Researcher: The target is a bacterial phosphoenolpyruvate–glycerone phosphotransferase.

Target sequence: MIGFVVVSHSKELAEAAIHLANEMKKYNFPLINGSGTDGDFLGSNPLIIKEAILKAKTDKGVLIFVDIGSSVLNTQVAIDFLKDEGVDVENIKIADAPLVEGLIAGVAVNDEKADIESVLDELKELKTFSKLTY

Starting antibody Fv: VH: EVQLVQSGAEVKKPGASVKVSCKASGYTFTRYIMHWVRQAPGQGLEWIGGIYPNGGYTFYRRKFQGRVTMTADTSTSTVYMELSSLRSEDTAVYYCARVKEGHALLFAYWGQGTLVTVSS VL: DVQVTQSPSSLSASVGDRVTITCRSSQSLLTIDGINPLSWYLHKPGKAPQLLIYEASILQSGVPDRFSGSGSGTDFTLTISSLQPEDFATYYCQQGRRFPATFGQGTKVEIK

Modelled complex:
């Protein structure tokens, strides 16, 4: 199963999203909060993200769910730090999906047969999903 | 007010080492990555590497790997960059630069620069 | 590594002129979140570099509004709407999308 990391400007937002996702999670795999800074300010820290990726890493890799802006940039820098340290980053990917919806969908499909590409394919539908129903 | 004050100019011979300091004030020293950037005469800006003072994590441009060492002293709010095995090509003005909040590779605040001259 | 290339390498202008400098990245800087981590700096001899623009178009606090940035992906522009005496300097673009951070070769803006 793939390891999951959540990166948000708010550590508390990520904790709440993880709590919600755990209600839907059917299988045991790492789901790590990589959010926040060393202080009381909003934002993200590539070293905190890097450590979260290492904690979440499985033989299937890591999928990272991000909220906005600098979380995306700092996550990429964290992956670059890992590559420079000699870690194989081929299966460390950022999910192109809204944080909450992507995380919920991801935990639902992350089974023993899942790989990074199959989960990313499931997440593509969220780009066209409408919350407005008839 | 963020201030970065660097140590004074240095003259070195080839093969020697130089250690440049950057003293920070006006912010929480351990919260932000400090980078080093240099400019050789007649050349553009070149990024060398950076350090996150909380825990001392360092990352260097590959061409400097093995010759550069960055350290931080949290008790004095000072970052150091040491460059060894100096060559004439290392003659440059060396700047420390602190990141903008939330950005790992965005240089919002700069020291005044330190001229390092390497000559025989 | 991601390379960024500026054009022109130098230009001559008079006070009051509109000045345009371009920066081209060897790969797209556009993130999935719609951000372009491309910054512009002003540098004068004997002075520290100064951040002008970040995220392609956001003006740094304390920078005059005659400076503006635009572009996305691989092509970016710094514009000075009405050049002032203090604006004669060398300008650098810098990408912050990927490690390592890289700068353009610089554009020197000189008095005509």
């Amino acid at each position: 199963m793939i390891g999951f990391v959540v990166v948000s400007h708010s550590k508390e937002l990520a904790e709440a999203a993880i709590h919600l996702a755990n209600e839907m999670k059917k299988y045991n795999f790492p789901l790590i909060n990589g959010s926040g800074t060393d202080g009381d300010f909003l934002g993200s820290n590539p070293l905190i993200i890097k450590e979260a990726i290492l904690k979440a890493k499985t033989d299937k890799g890591v999928l990272i769910f991000v909220d906005i802006g600098s979380s995306v940039l700092n996550t990429q820098v964290a992956i670059d730090f890992l590559k420079d340290e000699g870690v194989d980053v081929e299966n460390i990917k950022i999910a192109d999906a809204p944080l909450v919806e992507g995380l919920i969908a991801g935990v639902a499909v992350n089974d023993e047969k899942a790989d990074i590409e199959s989960v990313l394919d499931e997440l593509k539908e969220l780009k066209t999903f409408s919350k407005l129903t008839y | 007010e963020v201030q970065l004050v660097q140590s004074g100019a240095e003259v070195k011979k080839p093969g020697a080492s130089v250690k440049v300091s950057c003293k920070a004030s006006g912010y929480t020293f351990t919260r932000y990555i400090m980078h080093w950037v240099r400019q050789a005469p007649g050349q553009g800006l070149e990024w060398i590497g950076g350090i996150y003072p909380n825990g001392g994590y360092t990352f260097y441009r590959r061409k400097f790997q093995g010759r550069v060492t960055m350290t931080a002293d949290t008790s004095t709010s000072t970052v150091y960059m040491e460059l060894s095995s100096l060559r004439s090509e290392d003659t440059a003005v060396y700047y420390c630069a602190r990141v903008k909040e939330g950005h790992a590779l965005l240089f919002a605040y700069w020291g005044q620069g330190t001229l390092v001259t390497v000559s025989s | 590594d991601v390379q960024v290339t500026q054009s022109p390498s130098s230009l001559s202008a008079s006070v009051g002129d509109r000045v345009t400098i371009t920066c081209r990245s060897s790969q797209s800087l556009l993130t999935i979140d719609g951000i372009n981590p491309l910054s512009w700096y002003l540098h004068k001899p004997g002075k520290a570099p100064q951040l002008l623009i970040y995220e392609a178009s956001i003006l740094q606090s304390g920078v005059p509004d005659r400076f503006s940035g635009s572009g996305s992906g691989t092509d970016f522009t710094l514009t000075i709407s009405s050049l002032q005496p203090e604006d004669f300097a060398t300008y650098y673009c810098q990408q912050g999308r990927r490690f390592p951070a890289t700068f353009g070769q610089g554009t020197k803006v000189e008095i005509k």

Modeller: The structures are computed rather than measured, so every effect on binding is a prediction.

Researcher: Numbering sequentially along each chain, what does VH Leu105→Ile in CDR-H3 do?

Modeller: The predicted effect is negative, so the starting design remains the baseline. Isoleucine is hydrophobic like leucine but branches closer to the backbone, which may fit this loop less well. Neither design can be placed reliably on the target, so no contact supports that reading.

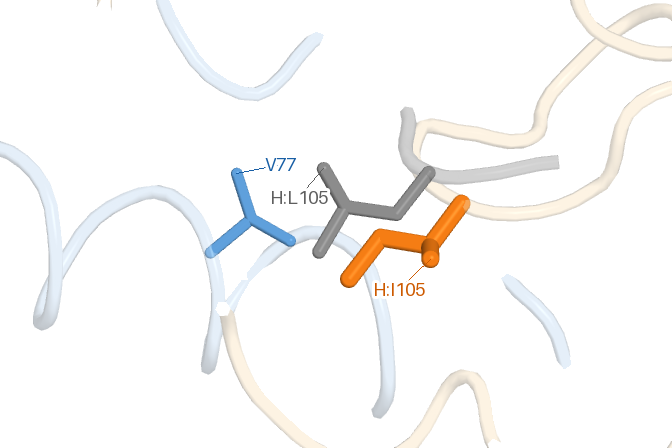
VH Leu105→Ile is shown near target Val77, with the old side chain gray, the new one orange and the target blue. Dashes in these pictures mark polar contacts in a single prediction; the text goes by what most predictions agree on, which may be fewer bonds.

Researcher: What about VH Tyr57→Trp, in CDR-H2?

Modeller: It scores below the baseline. The side chain stays aromatic but grows and loses its hydroxyl. With the binding geometry uncertain before and after, I cannot tell which change matters.

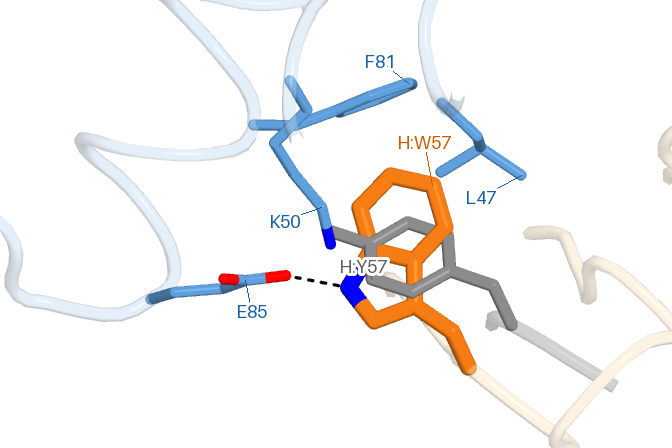
VH Tyr57→Trp is shown with target Leu47, Lys50, Phe81 and Glu85.

Researcher: And VH Phe59→Ile, in the same loop?

Modeller: Predicted affinity falls. A branched aliphatic group replaces a flat ring, which suggests that hydrophobicity alone is not enough here. The complex is still too uncertain to assign contacts.

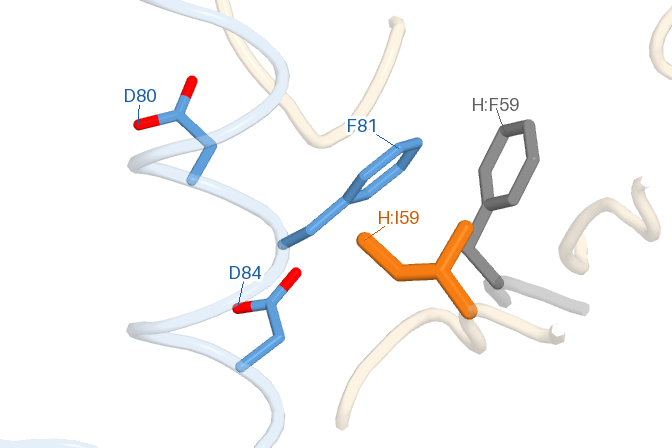
VH Phe59→Ile appears beside target Asp80, Phe81 and Asp84.

Researcher: How does VH Phe59→Trp compare?

Modeller: It too is predicted to bind worse than the baseline, again without a dependable placement. Since neither a larger ring nor an aliphatic group helps, the position may prefer the particular size and shape of phenylalanine.

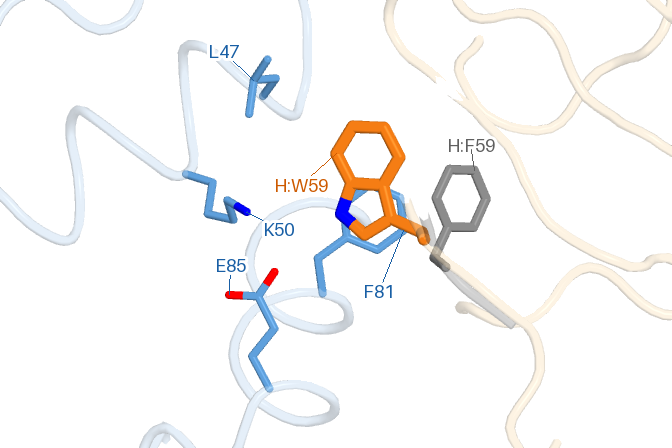
VH Phe59→Trp is drawn with target Leu47, Lys50, Phe81 and Glu85.

Researcher: What happens with VH Asn54→Lys / VH Phe59→Ile / VH His103→Lys?

Modeller: By the model, this mutant is less likely to bind. It adds positive charge to CDR-H2 and CDR-H3 and repeats the isoleucine that is unfavorable alone. The lysines cannot be judged separately, and there is no trustworthy interface to inspect.

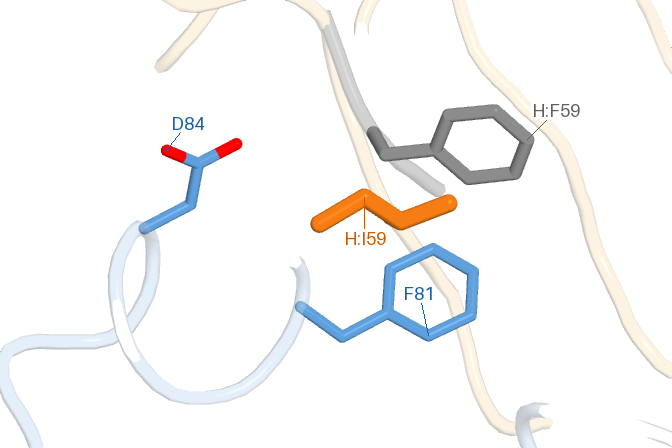
VH Phe59→Ile, from the combined mutant, is shown with target Phe81 and Asp84.

Researcher: And VH Tyr57→Ile by itself?

Modeller: That scores below the baseline. Isoleucine removes both the ring and the hydroxyl. Taken with the tryptophan result, this suggests that tyrosine's shape or polar tip is useful, although the antibody's position remains unresolved.

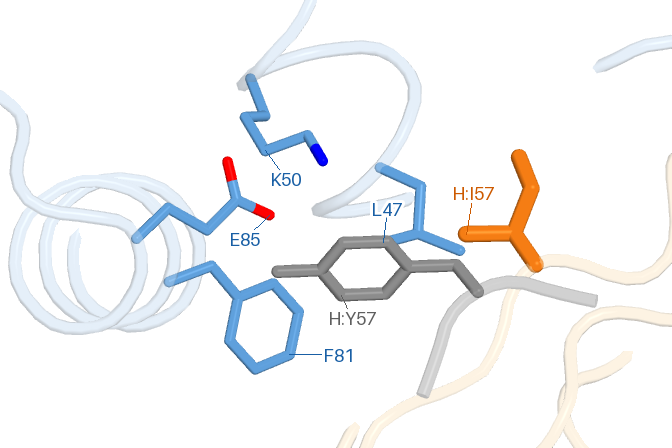
VH Tyr57→Ile is shown among target Leu47, Lys50, Phe81 and Glu85.

Researcher: What about VH Tyr57→Phe / VL Pro37→Asn / VL Phe99→Tyr?

Modeller: The predicted effect is negative, and the starting design stays. The mutant takes a hydroxyl from CDR-H2, releases a proline's backbone constraint in CDR-L1 and adds a hydroxyl to CDR-L3. Without reliable contacts, none of these can be singled out.

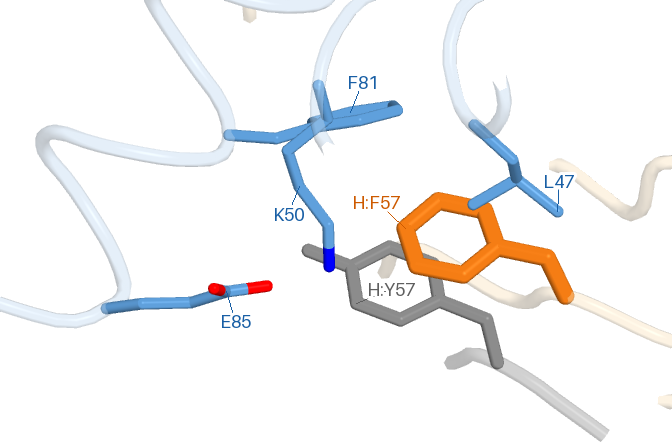
VH Tyr57→Phe appears with target Leu47, Lys50, Phe81 and Glu85.

Researcher: What does VH Arg31→Gln do in CDR-H1?

Modeller: Predicted affinity rises, and this mutant becomes the baseline. Where the arginine version has no clear placement, the antibody now settles on the target with VH Gln31 against its loop residues Asp38 and Gly39. That loop is acidic, so simple charge matching would favor arginine. The shorter, neutral amide may just fit it better.

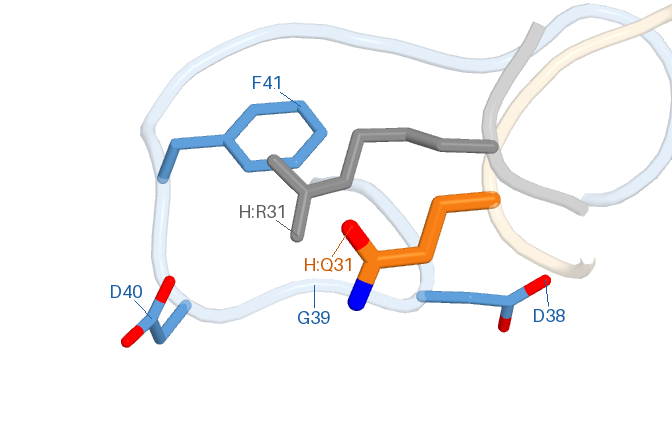
VH Arg31→Gln is shown beside target Asp38, Gly39, Asp40 and Phe41.

Researcher: On that background, how does VH His103→Tyr fare?

Modeller: It is predicted to bind better and is carried forward with VH Gln31. The histidine in CDR-H3 only grazes target Leu73 and Asn74, whereas tyrosine rests against Leu73. VH Glu101 also gains contact with target Phe41. The larger ring plausibly covers the hydrophobic leucine on this helix more fully.

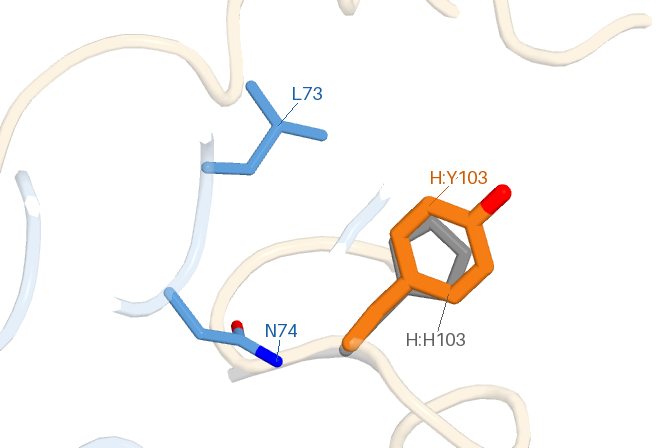
VH His103→Tyr is drawn with target Leu73 and Asn74.

Researcher: With that tyrosine in place, what about VH Gln31→Arg?

Modeller: Predicted affinity falls sharply, so glutamine stays. Arginine lies against target Phe41 instead of Asp38 and Gly39, and VH Tyr32 loses its own contact with Phe41. The longer side chain seems to displace its neighbor. Glutamine is thus preferred on both backgrounds.

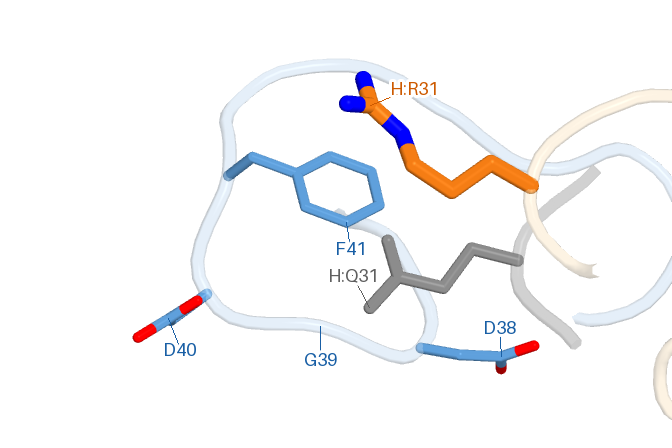
VH Gln31→Arg appears next to target Asp38, Gly39, Asp40 and Phe41.

Researcher: And VH Tyr52→Phe, in CDR-H2?

Modeller: It scores below the baseline and is set aside. Tyrosine hydrogen-bonds to target Asp38 and Asn45 while its ring touches Leu47. Phenylalanine keeps only the Leu47 contact, and VL Ile35 also loses touch with target Gly69. The likely cost is giving up the hydroxyl's bonds with no new packing in return.

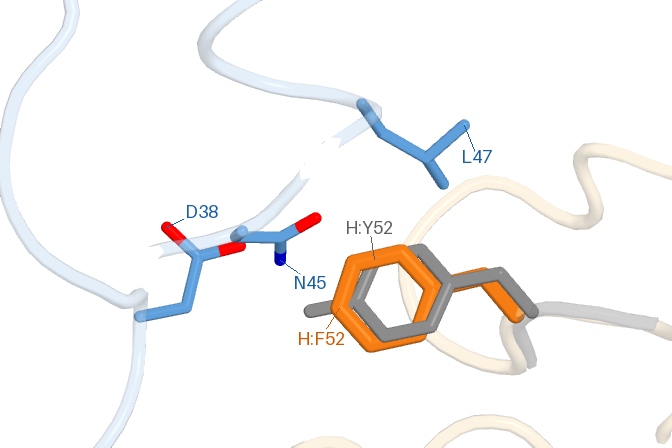
VH Tyr52→Phe is shown with target Asp38, Asn45 and Leu47.

Researcher: What comes of VH Gly102→Tyr / VL Ile32→Met / VL Arg98→His?

Modeller: The model makes it far less likely to bind, and it no longer has a reliable placement. In the baseline, the backbone of VH Gly102 in CDR-H3 hydrogen-bonds to target Ser70 and Asn74. VL Ile32 in CDR-L1 touches target Val72 and Asp96, while VL Arg98 in CDR-L3 lies against target Gln76 and forms a salt bridge with Asp80. A shorter, mostly neutral histidine could lose that bridge, and tyrosine could crowd the glycine's site, but the substitutions are not separated.

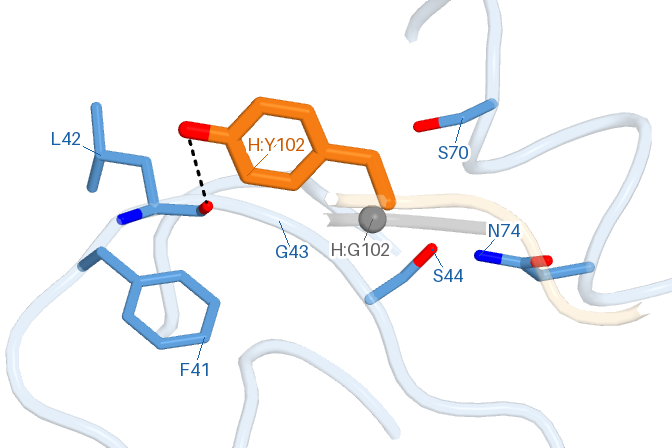
VH Gly102→Tyr is drawn with target Phe41, Leu42, Gly43, Ser44, Ser70 and Asn74.

Researcher: What comes of VH Tyr52→Phe / VL Arg97→Leu / VL Phe99→Val?

Modeller: It scores far above the baseline, and all three substitutions are carried forward. VH Phe52 again lacks tyrosine's hydrogen bonds, but now reaches target Pro46 and Phe81 as well as Leu47. In CDR-L3, VL Val99 keeps the backbone hydrogen bond and packing with target Asp80 while giving up Phe81 and Asp84. VL Leu97, like the arginine before it, only brushes the target helix. Elsewhere, VH Asn54 gains packing with target Asp38, VH Tyr57 and VH Ala104 lose packing with target Glu85 and Pro46 respectively, and VL Arg98 comes near the like-charged target Lys83.

Because VH Tyr52→Phe alone is unfavorable on the same baseline, the gain depends on one or both VL substitutions. Perhaps the smaller valine lets target Phe81 settle against VH Phe52, though the mixed contact changes do not fully explain so large an effect.

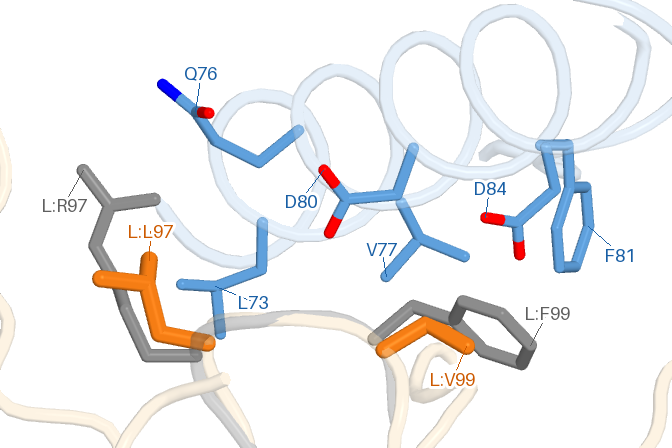
VL Phe99→Val / VL Arg97→Leu is shown with target Leu73, Gln76, Val77, Asp80, Phe81 and Asp84.

Researcher: From there, what does VH Phe52→Arg do?

Modeller: The predicted effect is strongly negative, so phenylalanine stays. Arginine forms salt bridges with target Asp38 and Glu51 and still touches Leu47, but leaves Pro46 and Phe81. VH Tyr57 loses target Phe81 too. Other changes look helpful: VH Arg62 pairs with target Asp84, VH Ile33 and VH Ala104 reach target Pro46, and VL Arg98 is no longer close to target Lys83. Apparently these do not repay the loss of aromatic packing and the cost of placing a charge beside a hydrophobic patch.

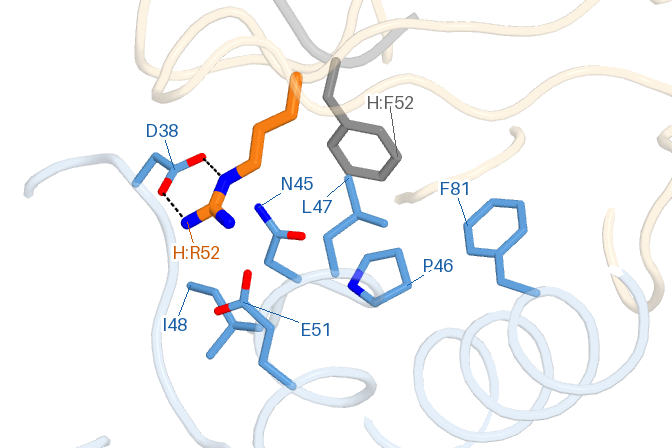
VH Phe52→Arg appears among target Asp38, Asn45, Pro46, Leu47, Glu51 and Phe81.

Researcher: How about VH Leu105→Met / VL Ile32→Asn / VL Val99→Leu?

Modeller: It is predicted to bind worse, and the baseline holds. VH Leu105 sits against target Val77, which methionine only skims. VL Asn32 keeps target Asp96 but loses the isoleucine's contacts with Val72 and Ile94, and VL Asp33 loses target Ile68. VL Leu99 retains the interactions with target Asp80 and adds Phe81, while VH Tyr103 adds target Ser70. The lost hydrophobic packing may outweigh these gains, but no single substitution can be blamed.

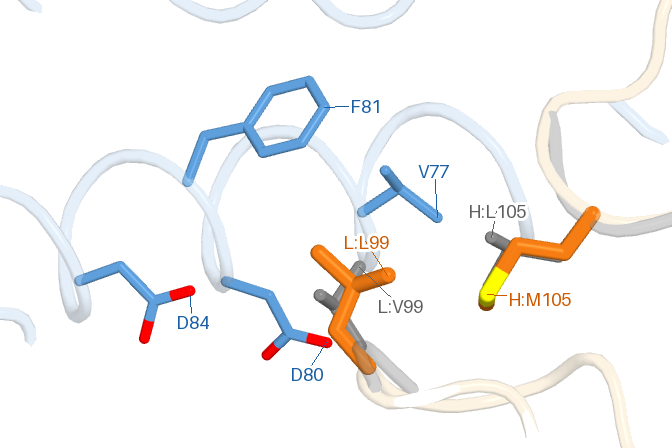
VL Val99→Leu / VH Leu105→Met is drawn with target Val77, Asp80, Phe81 and Asp84.

Researcher: And VH Phe59→Asn?

Modeller: Predicted affinity falls a long way, so it is not kept. Phenylalanine rests against target Phe81; asparagine still touches that residue and adds a hydrogen bond to its backbone. However, VH Phe52 shifts from target Pro46 and Phe81 toward Asn45, and VH Asn54 loses packing with target Asp38, even as VH Ile33 gains target Pro46 and Leu47. In keeping with the isoleucine and tryptophan results, a phenyl ring here seems to fit best into the aromatic cluster around target Phe81.

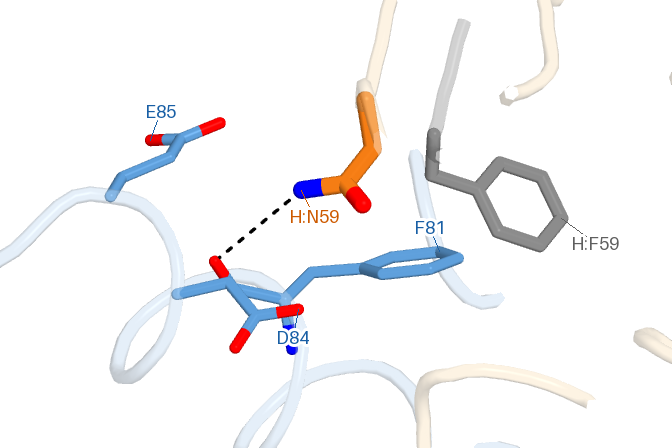
VH Phe59→Asn is shown beside target Phe81, Asp84 and Glu85.

Researcher: What does VH Gly102→Gln do?

Modeller: Predicted affinity is essentially unchanged, and the baseline keeps glycine. The backbone hydrogen bond to target Asn74 survives, the one to Ser70 goes, and VH Tyr32 and VH Glu101 both lose target Phe41. The contacts do not explain why those losses cost so little, but the position appears able to accept a flexible side chain.

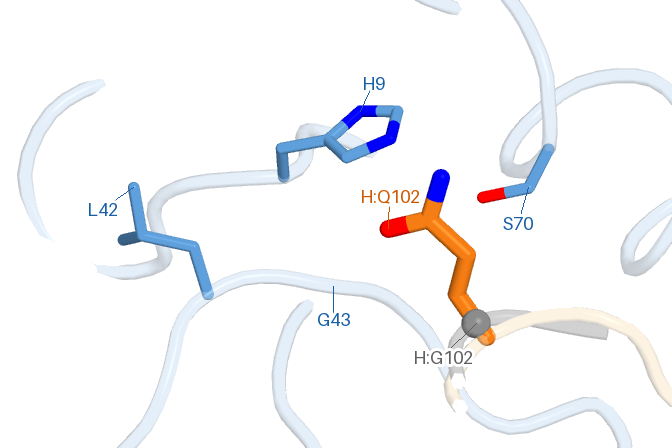
VH Gly102→Gln appears with target His9, Leu42, Gly43 and Ser70.

Researcher: Which design is best overall?

Modeller: The one carrying VH Arg31→Gln / VH Tyr52→Phe / VH His103→Tyr / VL Arg97→Leu / VL Phe99→Val. It is predicted to bind far better than the start, with a confidently modelled interface.

Final sequence: VH: EVQLVQSGAEVKKPGASVKVSCKASGYTFTQYIMHWVRQAPGQGLEWIGGIFPNGGYTFYRRKFQGRVTMTADTSTSTVYMELSSLRSEDTAVYYCARVKEGYALLFAYWGQGTLVTVSS VL: DVQVTQSPSSLSASVGDRVTITCRSSQSLLTIDGINPLSWYLHKPGKAPQLLIYEASILQSGVPDRFSGSGSGTDFTLTISSLQPEDFATYYCQQGLRVPATFGQGTKVEIK

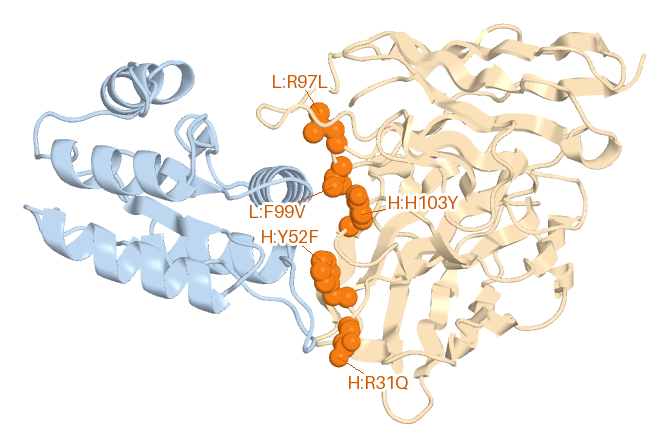
The whole final complex shows the target in pale blue and the antibody in pale orange, with side chains that differ from the start as orange spheres.

Researcher: What does this target want from a binder?

Modeller: The predictions favor an aromatic cluster of VH Phe52, Tyr57 and Phe59 around target Phe81, extending to Pro46 and Leu47, with the tyrosine hydrogen-bonding to target Glu85. Along the helix they favor hydrophobic cover: VH Tyr103 and VL Pro37 on target Leu73, VH Ala104 and Leu105 on target Val77, and VL Ile32 on target Val72.

Polar contacts frame that surface. Target Asp80 takes a salt bridge from VL Arg98 and a backbone hydrogen bond from VL Val99, VH Asn54 bonds to target Asp38, and the backbone at VH position 102, whether glycine or glutamine, bonds to target Asn74. Neutral glutamine is favored at VH position 31. VL Leu97 and Val99 are best kept together with VH Phe52, since they are favored only as a set.

The predictions argue against arginine at VH positions 31 and 52, despite the nearby acidic residues, and against resizing or removing the rings at VH positions 57 and 59. In these models, an added salt bridge or hydrogen bond does not make up for disturbed packing around target Phe81.